A helical minibinder against a Mycobacteroides DUF4440 protein

A glutamate flanked by two prolines marks one loop of the target, a DUF4440 domain-containing protein from Mycobacteroides. The site runs from this loop across a helix to neighbouring strands. All structures and binding effects described here were predicted by computation, and none is an experimental result.

Target sequence: MTTSEYRPATTAEGHPAAWASAFNTLDPDNTDKFNSEDTIFIPEPGYVLKGPGPLRAAMQEFMNLGLPIQERIRHVYESNGIALVIVDWKVEGEANGEYVSLSGTGADVIQRGSDGRWRYLIDNPFGTA

Starting binder: MSEEEVEEIKERAKRIAKRLGVDTDRVISLVDRLIEAYREADDDDDDDSSIALQFAVFLFILYLRDNPDGDDDEALDFFLDIFRRR

The two are predicted to dock like this:
């Protein structure tokens, strides 16, 4: 059921929940809306992906786990249309008869676009590792 | 996929395992099997597929960290099902 159209949030504080809703459709077309041409994704320290193809491929692999994500905001610090977001996330559930659980703490940077919507500038889900 | 690329993925997996506190011998043994399955199943040898494999390896190591009591063969079978996408 897609009642929200999965649009990026209009506030920095709303970005994690909006993104999580998009992620939980398990459709990378929805999370692609939360990126811009300048977005980088850091799947681990020192490994940087850029560009819509690589970002989508990496997100598809995360979604292939088939597990919904939960996020808990620790901090949002906003200045001049840029925000630092510290967020605890977890994907967990039953897959193939087994309980699976993965978690991390993201250190993300989001940016307000000219349309007033917040998108990732740096998507860094393991940034405190 | 070249043998040089495979070796780079394995070396990255060792570094990831050390950083995450997962036994490196365990990781490399299982990652070898995952990489072979990727090479068998992937007819599209572009940069996006190689990036997908590298991230899948990272997710697999993270899974091993967070499920230390799990059966390694079951863990590998789980990720092989995911990786062999229809």
């Amino acid at each position: 059921m897609t009642t929200s159209e999965y649009r990026p949030a209009t506030t920095a504080e709303g970005h994690p929940a909006a993104w999580a809703s998009a992620f939980n459709t398990l459709d990378p077309d929805n999370t692609d809306k939360f990126n811009s041409e300048d977005t980088i994704f850091i799947p681990e320290p020192g490994y940087v992906l850029k560009g819509p193809g690589p970002l989508r491929a990496a997100m598809q692999e995360f979604m292939n786990l088939g597990l919904p994500i939960q996020e808990r905001i620790r901090h949002v610090y906003e200045s001049n249309g840029i925000a630092l977001v510290i967020v605890d996330w977890k994907v967990e559930g039953e897959a193939n008869g087994e309980y699976v659980s993965l978690s991390g703490t993201g250190a993300d940077v989001i940016q307000r676009g000219s349309d007033g919507r917040w998108r990732y500038l740096i998507d860094n889900p393991f940034g405190t590792a | 996929m070249s043998e040089e690329e495979v070796e780079e993925i394995k070396e990255r997996a060792k570094r990831i395992a050390k950083r995450l506190g997962v036994d490196t011998d365990r990781v490399i043994s299982l990652v070898d099997r995952l990489i072979e399955a990727y090479r068998e199943a992937d007819d599209d040898d572009d940069d996006d597929s190689s990036i997908a494999l590298q991230f899948a390896v990272f997710l697999f190591i993270l899974y091993l960290r967070d499920n230390p009591d799990g059966d390694d063969d079951e863990a590998l079978d789980f990720f092989l099902d995911i990786f062999r996408r229809r």

The binder laid its third helix across the site, with its first helix beside that glutamate, Glu44, and its fourth near the target's Leu65. Each design was compared with its parent, the best design up to then. Mutations are always in the binder, and the residues they touch belong to the target.

The first design combined D48Q and R65K in the third helix. Asp48 had rested against Gly53 and Ala57, and Arg65 had hydrogen-bonded to the Ser103 backbone. Predicted binding was essentially unchanged, so the parent stayed. Gln48 kept only Gly53 and Lys65 made no lasting contact, suggesting that the hydrogen bond contributed little.

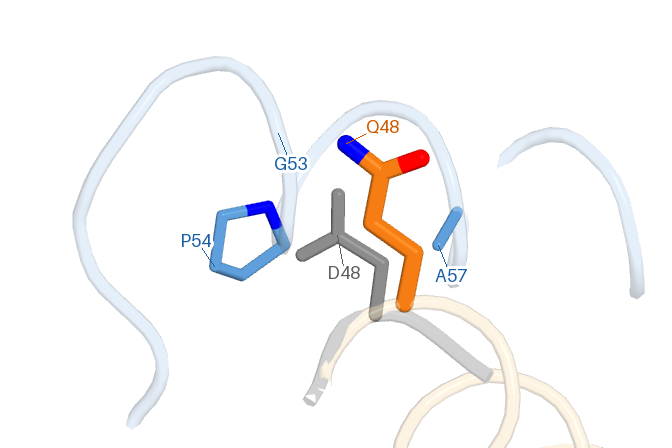
D48Q beside the target's Gly53, Pro54 and Ala57, with the old side chain gray, the new one orange and target residues blue. The close-ups each come from a single predicted structure, whose polar contacts are dashed; the description keeps to bonds found in a majority of the models.

Next came R19G, D48S and F58Y. Arg19, in the first helix, had touched Pro45, Asp48 the target helix, and Phe58 Pro43, Glu44 and Phe126. Predicted binding was weaker, and no reliable pose emerged. Glycine may have destabilized its helix, or the added hydroxyl may have fitted poorly.

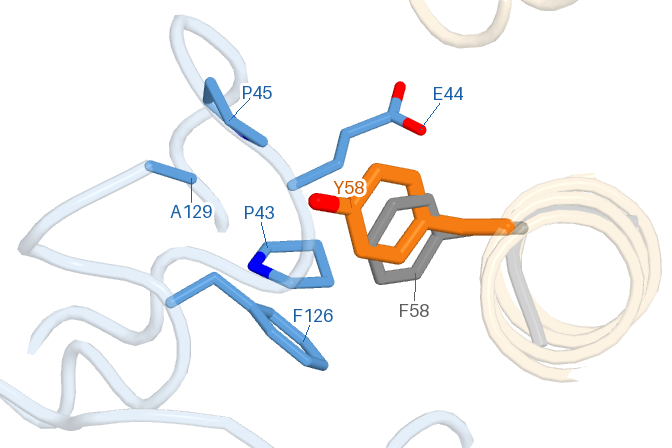
F58Y with the target's Pro43, Glu44, Pro45 and Phe126.

D66N and F78A altered the side facing the strands. Asp66 had contacted Leu102 and the Ser103 backbone, while Phe78, in the fourth helix, had covered Ala95, Asn96 and Val100. This pair weakened predicted binding and left the placement uncertain. Removing a large hydrophobic ring was the likelier cause, though it was not tested alone.

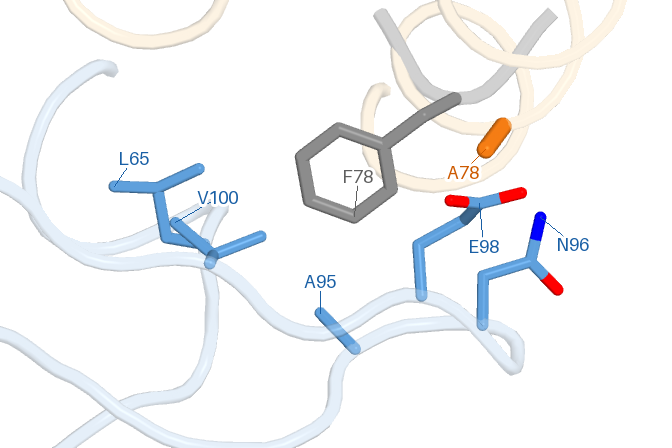
F78A with the target's Ala95, Asn96 and Val100.

L59A and I82V shortened two hydrophobic side chains, which had met Phe62 and the Asn64–Leu65 pair, respectively. The model gave weaker binding and no trustworthy complex. The deeper cut, leucine to alanine, may have left a gap over Phe62.

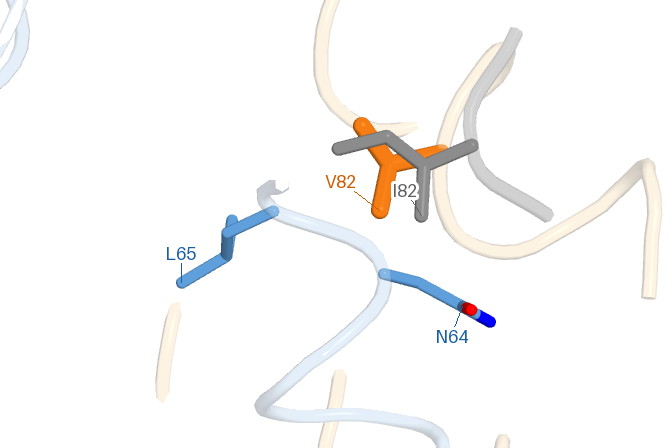
I82V near the target's Asn64 and Leu65.

F58L replaced the ring lying on Pro43, Glu44 and Phe126, and D81S a residue that only grazed Asn96. Predicted binding held about level, and neither mutation was kept. Leu58 still reached Pro43 and Phe126, so an aliphatic side chain could apparently stand in for the ring.

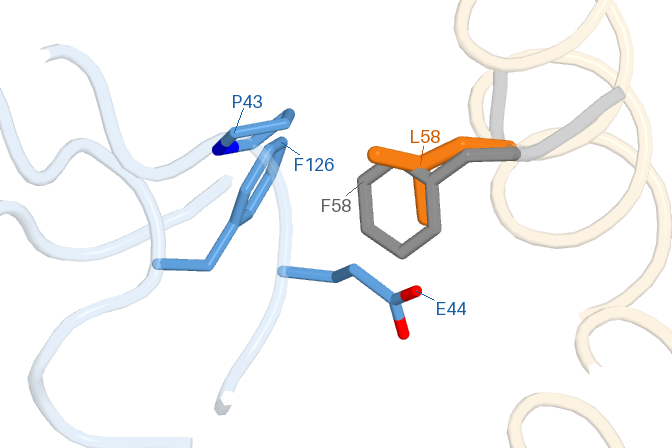
F58L with the target's Pro43, Glu44 and Phe126.

D48L, Q54H and D81A followed. Asp48 had touched Gly53 and Ala57, Gln54 had packed against and hydrogen-bonded to Tyr47, and Asp81 had skimmed Asn96. There was little change in predicted binding, and the parent was retained. Leu48 added Pro54, while His54 stayed against Tyr47 without the hydrogen bond. These changes were either minor or offset one another.

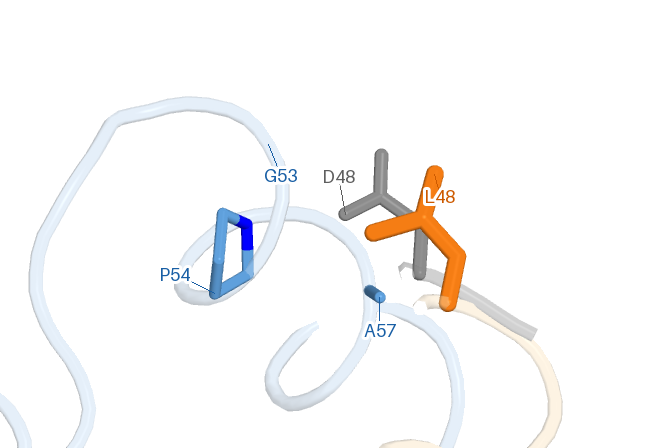
D48L with the target's Gly53, Pro54 and Ala57.

Another design carried R12Q, I51E and R85K. Arg12 had formed a salt bridge with Glu44 and leaned on Tyr47, Ile51 had sat on Leu49 and Pro54, and Arg85, in the tail, had brushed Gln60 and Asn64. Binding was predicted to be weaker, with no dependable pose. Placing a carboxylate on a nonpolar patch and removing a salt bridge were both plausible costs.

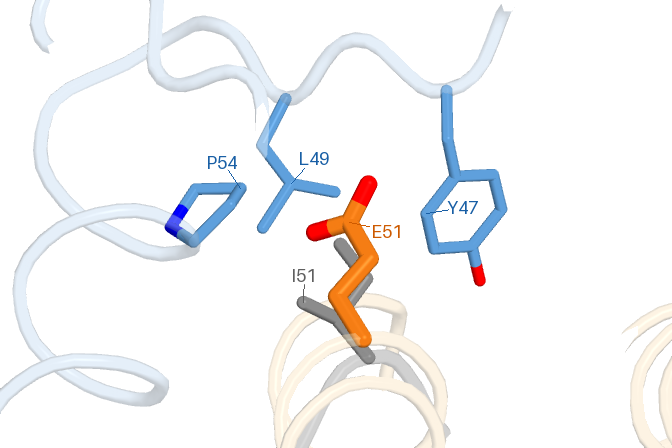
I51E with the target's Tyr47, Leu49 and Pro54.

I51V and F55V lay one turn apart in the third helix. Ile51 had contacted Leu49 and Pro54, and Phe55 had reached Phe41, Pro43, Ala58 and Phe62. Predicted binding became far stronger, and this design became the parent. Val51 kept the old contacts and added Ala57 and Ala58, while Val55 gave up Phe41 and picked up Glu61. The binder's Gln54 now hydrogen-bonded to Glu44, and Arg12 to the Gly46 backbone. Smaller hydrophobic side chains probably let the helix seat more closely, though the credit belongs to the pair.

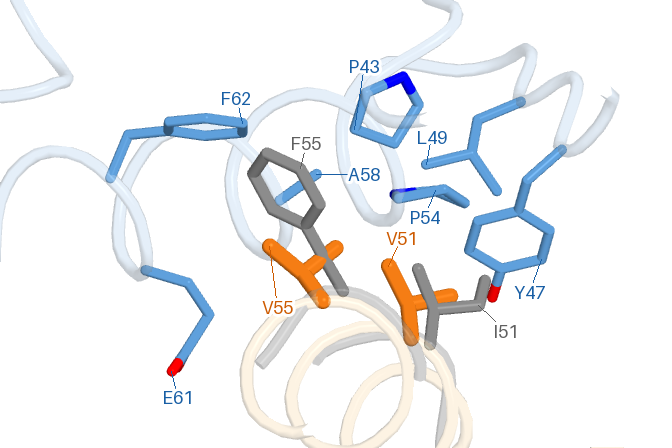
F55V and I51V with the target's Pro43, Leu49, Pro54, Ala58 and Phe62.

On this background came D48F and F58M. Asp48 had been touching Gly53, Pro54 and Ala57, and Phe58 had covered Glu44, Pro45 and Phe126. The result was far weaker predicted binding. Phe48 found no new partners, Met58 lost Pro45, and Arg12 released Gly46. Flexible methionine may have supported the loop less well, or the bulk of Phe48 may have shifted the helix.

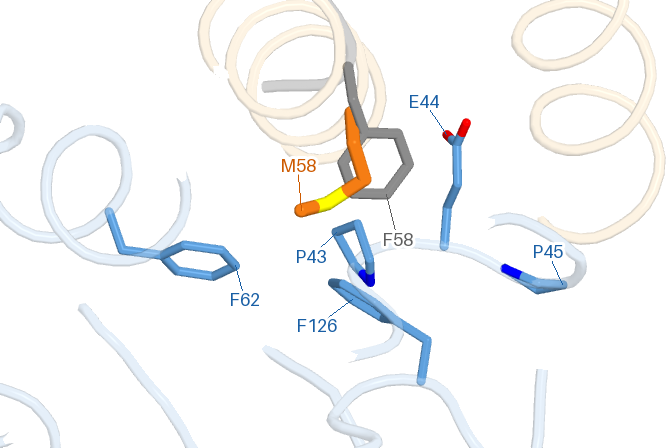
F58M with the target's Pro43, Glu44, Pro45 and Phe126.

D48N, Q54R and V55E changed the same helix. Asp48 had met the start of the target helix, Gln54 had bridged Glu44 and Tyr47, and Val55 had nestled among Pro43, Ala58, Glu61 and Phe62. Predicted binding was much weaker. Asn48 retained only Ala57, Arg54 formed no salt bridge with Glu44, and Glu55 lost Phe62. A negative charge in a largely nonpolar hollow, beside Glu61, was probably costly.

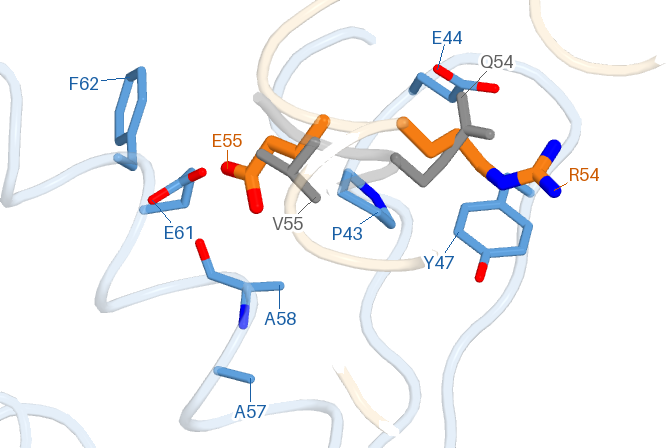
V55E and Q54R with the target's Pro43, Glu44, Tyr47, Glu61 and Phe62.

V55T put a hydroxyl in that hollow, and R86N replaced the terminal arginine, which had made a salt bridge with Glu61. Together they made predicted binding far weaker. Thr55 lost Pro43, and Asn86 hydrogen-bonded to Glu61 and Asn64. Threonine is nearly valine's shape, so its polarity may have mattered, but so may the missing salt bridge.

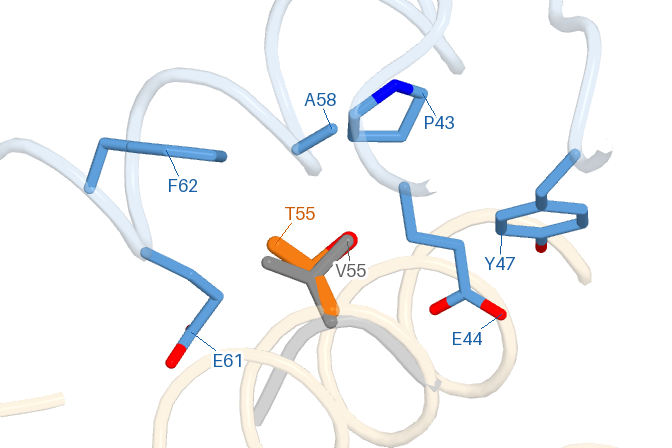
V55T with the target's Pro43, Ala58, Glu61 and Phe62.

Q54F, F58N and F78Y came next. Gln54 and Phe58 had engaged the Glu44 loop, and Phe78 had spanned Ala95, Asn96, Glu98 and Val100. Weaker binding was predicted. Phe54 added Pro43 but could not hydrogen-bond to Glu44. Asn58 bonded to Glu44 and the Pro43 backbone but left Phe126, while Tyr78 bonded to the Leu65 backbone and left Glu98 and Val100. The new hydrogen bonds apparently did not repay the lost packing.

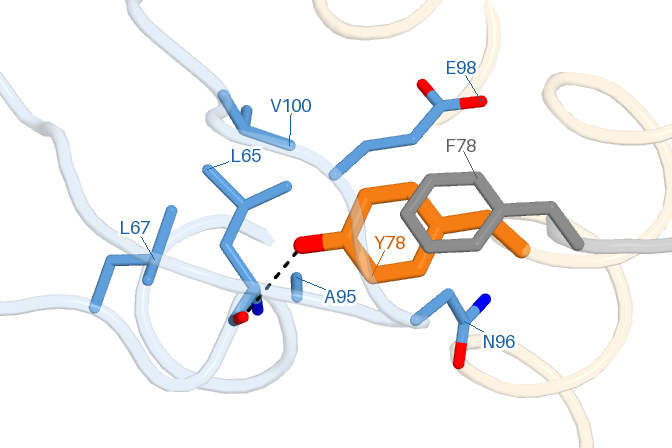
F78Y with the target's Leu65, Ala95, Asn96, Glu98 and Val100.

V51Y, F58Y and F83R were made together. Val51 had touched Leu49, Pro54, Ala57 and Ala58, Phe58 the loop and Phe126, and Phe83 Glu61. Predicted binding came out weaker. Tyr51 lost both alanines, Tyr58 kept the old contacts, and Arg83 found no stable partner. The result was consistent with limited room at binder position 51.

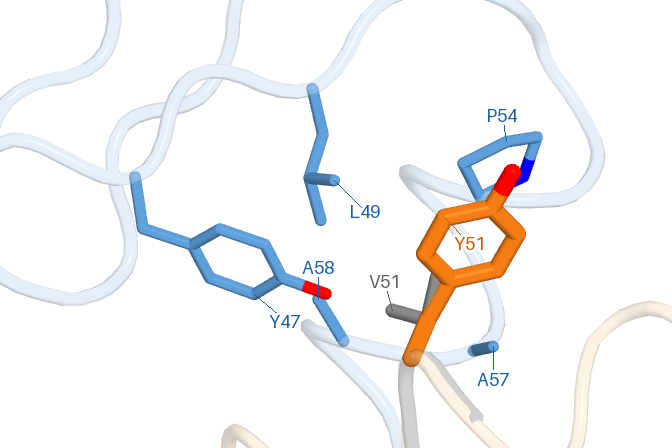
V51Y with the target's Leu49, Pro54, Ala57 and Ala58.

R19I, I82M and R85Q lay around the rim, where Arg19 had touched Pro45, Ile82 had met Asn64 and Leu65, and Arg85 had grazed Asn64 and Asn96. The combination gave weaker predicted binding. Ile19 and Gln85 made no persistent contacts, and Met82 held only Leu65. Losing two arginines may also have reduced attraction to this acidic site.

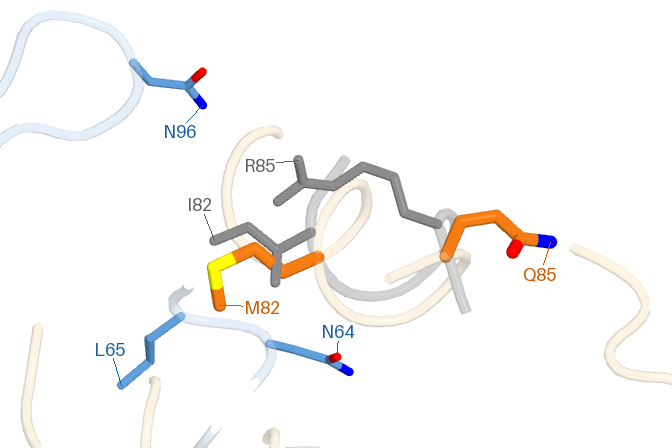
I82M and R85Q with the target's Asn64, Leu65 and Asn96.

R19M, A52S and Q54K changed residues that had contacted, in turn, Pro45, Glu61 and the Glu44–Tyr47 pair. Binding was weaker in the prediction. Met19 and Ser52 preserved their contacts, but Lys54 kept only Tyr47. Like arginine before it, lysine failed to form a salt bridge with Glu44, suggesting that geometry mattered more here than charge.

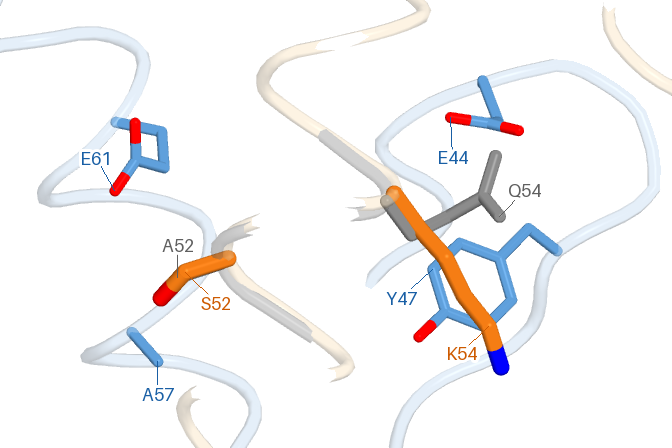
Q54K and A52S with the target's Glu44, Tyr47 and Glu61.

L20Y, E36V and I82V touched the first, second and fourth helices. Neither Leu20 nor Glu36 had engaged the target consistently, while Ile82 had rested on Asn64 and Leu65. Predicted binding was stronger, and all three were kept. Tyr20 just reached Pro45 and Ala129, Val36 stayed out of contact, and Val82 exchanged Asn64 for Asn96. The binder's Leu59 also gained Leu102, and Phe83 gained Leu65. The fourth helix may have settled better, but the contacts do not single out a cause, and I82V had also appeared in a weaker design with L59A.

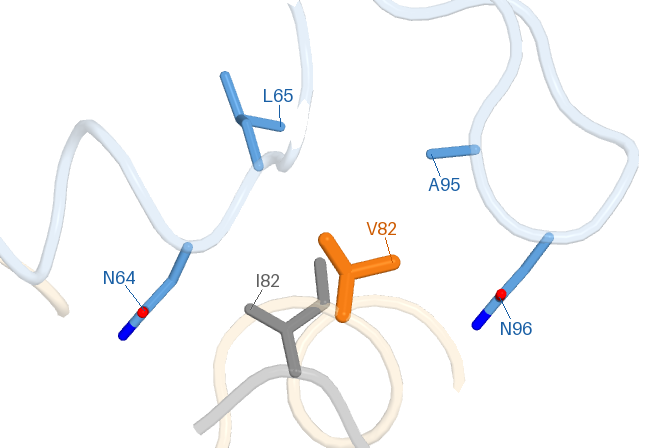
I82V with the target's Asn64, Leu65, Ala95 and Asn96.

This design was the best of the run, carrying L20Y, E36V, I51V, F55V and I82V. Its modelled interface was confident, and its predicted binding was far stronger than that of the starting binder.

Final binder: MSEEEVEEIKERAKRIAKRYGVDTDRVISLVDRLIVAYREADDDDDDDSSVALQVAVFLFILYLRDNPDGDDDEALDFFLDVFRRR

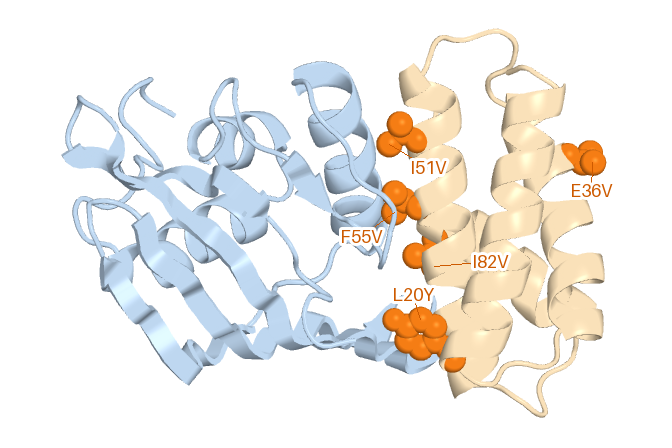
The final complex, with the target pale blue, the binder pale orange and the side chains that differ from the start as orange spheres.

For this target, the predictions favored a central helix with small hydrophobic side chains at binder positions 51 and 55, facing the target's Leu49, Pro54, Ala58 and Phe62. Around them they favored glutamine at 54 for Glu44 and Tyr47, phenylalanine at 58 against the loop and Phe126 (leucine was tolerated in the starting binder), and leucine at 59 over Phe62. At the edges, the best design kept Arg12 and Arg19 on the loop, Phe78 on the strands and nonpolar residues at 82 and 83 beside Leu65. Position 48 tolerated glutamine or leucine without a predicted gain.

The predictions argued against bulk or charge at 51, polarity at 55, positive charge at 54, and trading packing at 58 or 78 for hydrogen bonds. Because mutations always came in groups, each of these preferences remains an inference.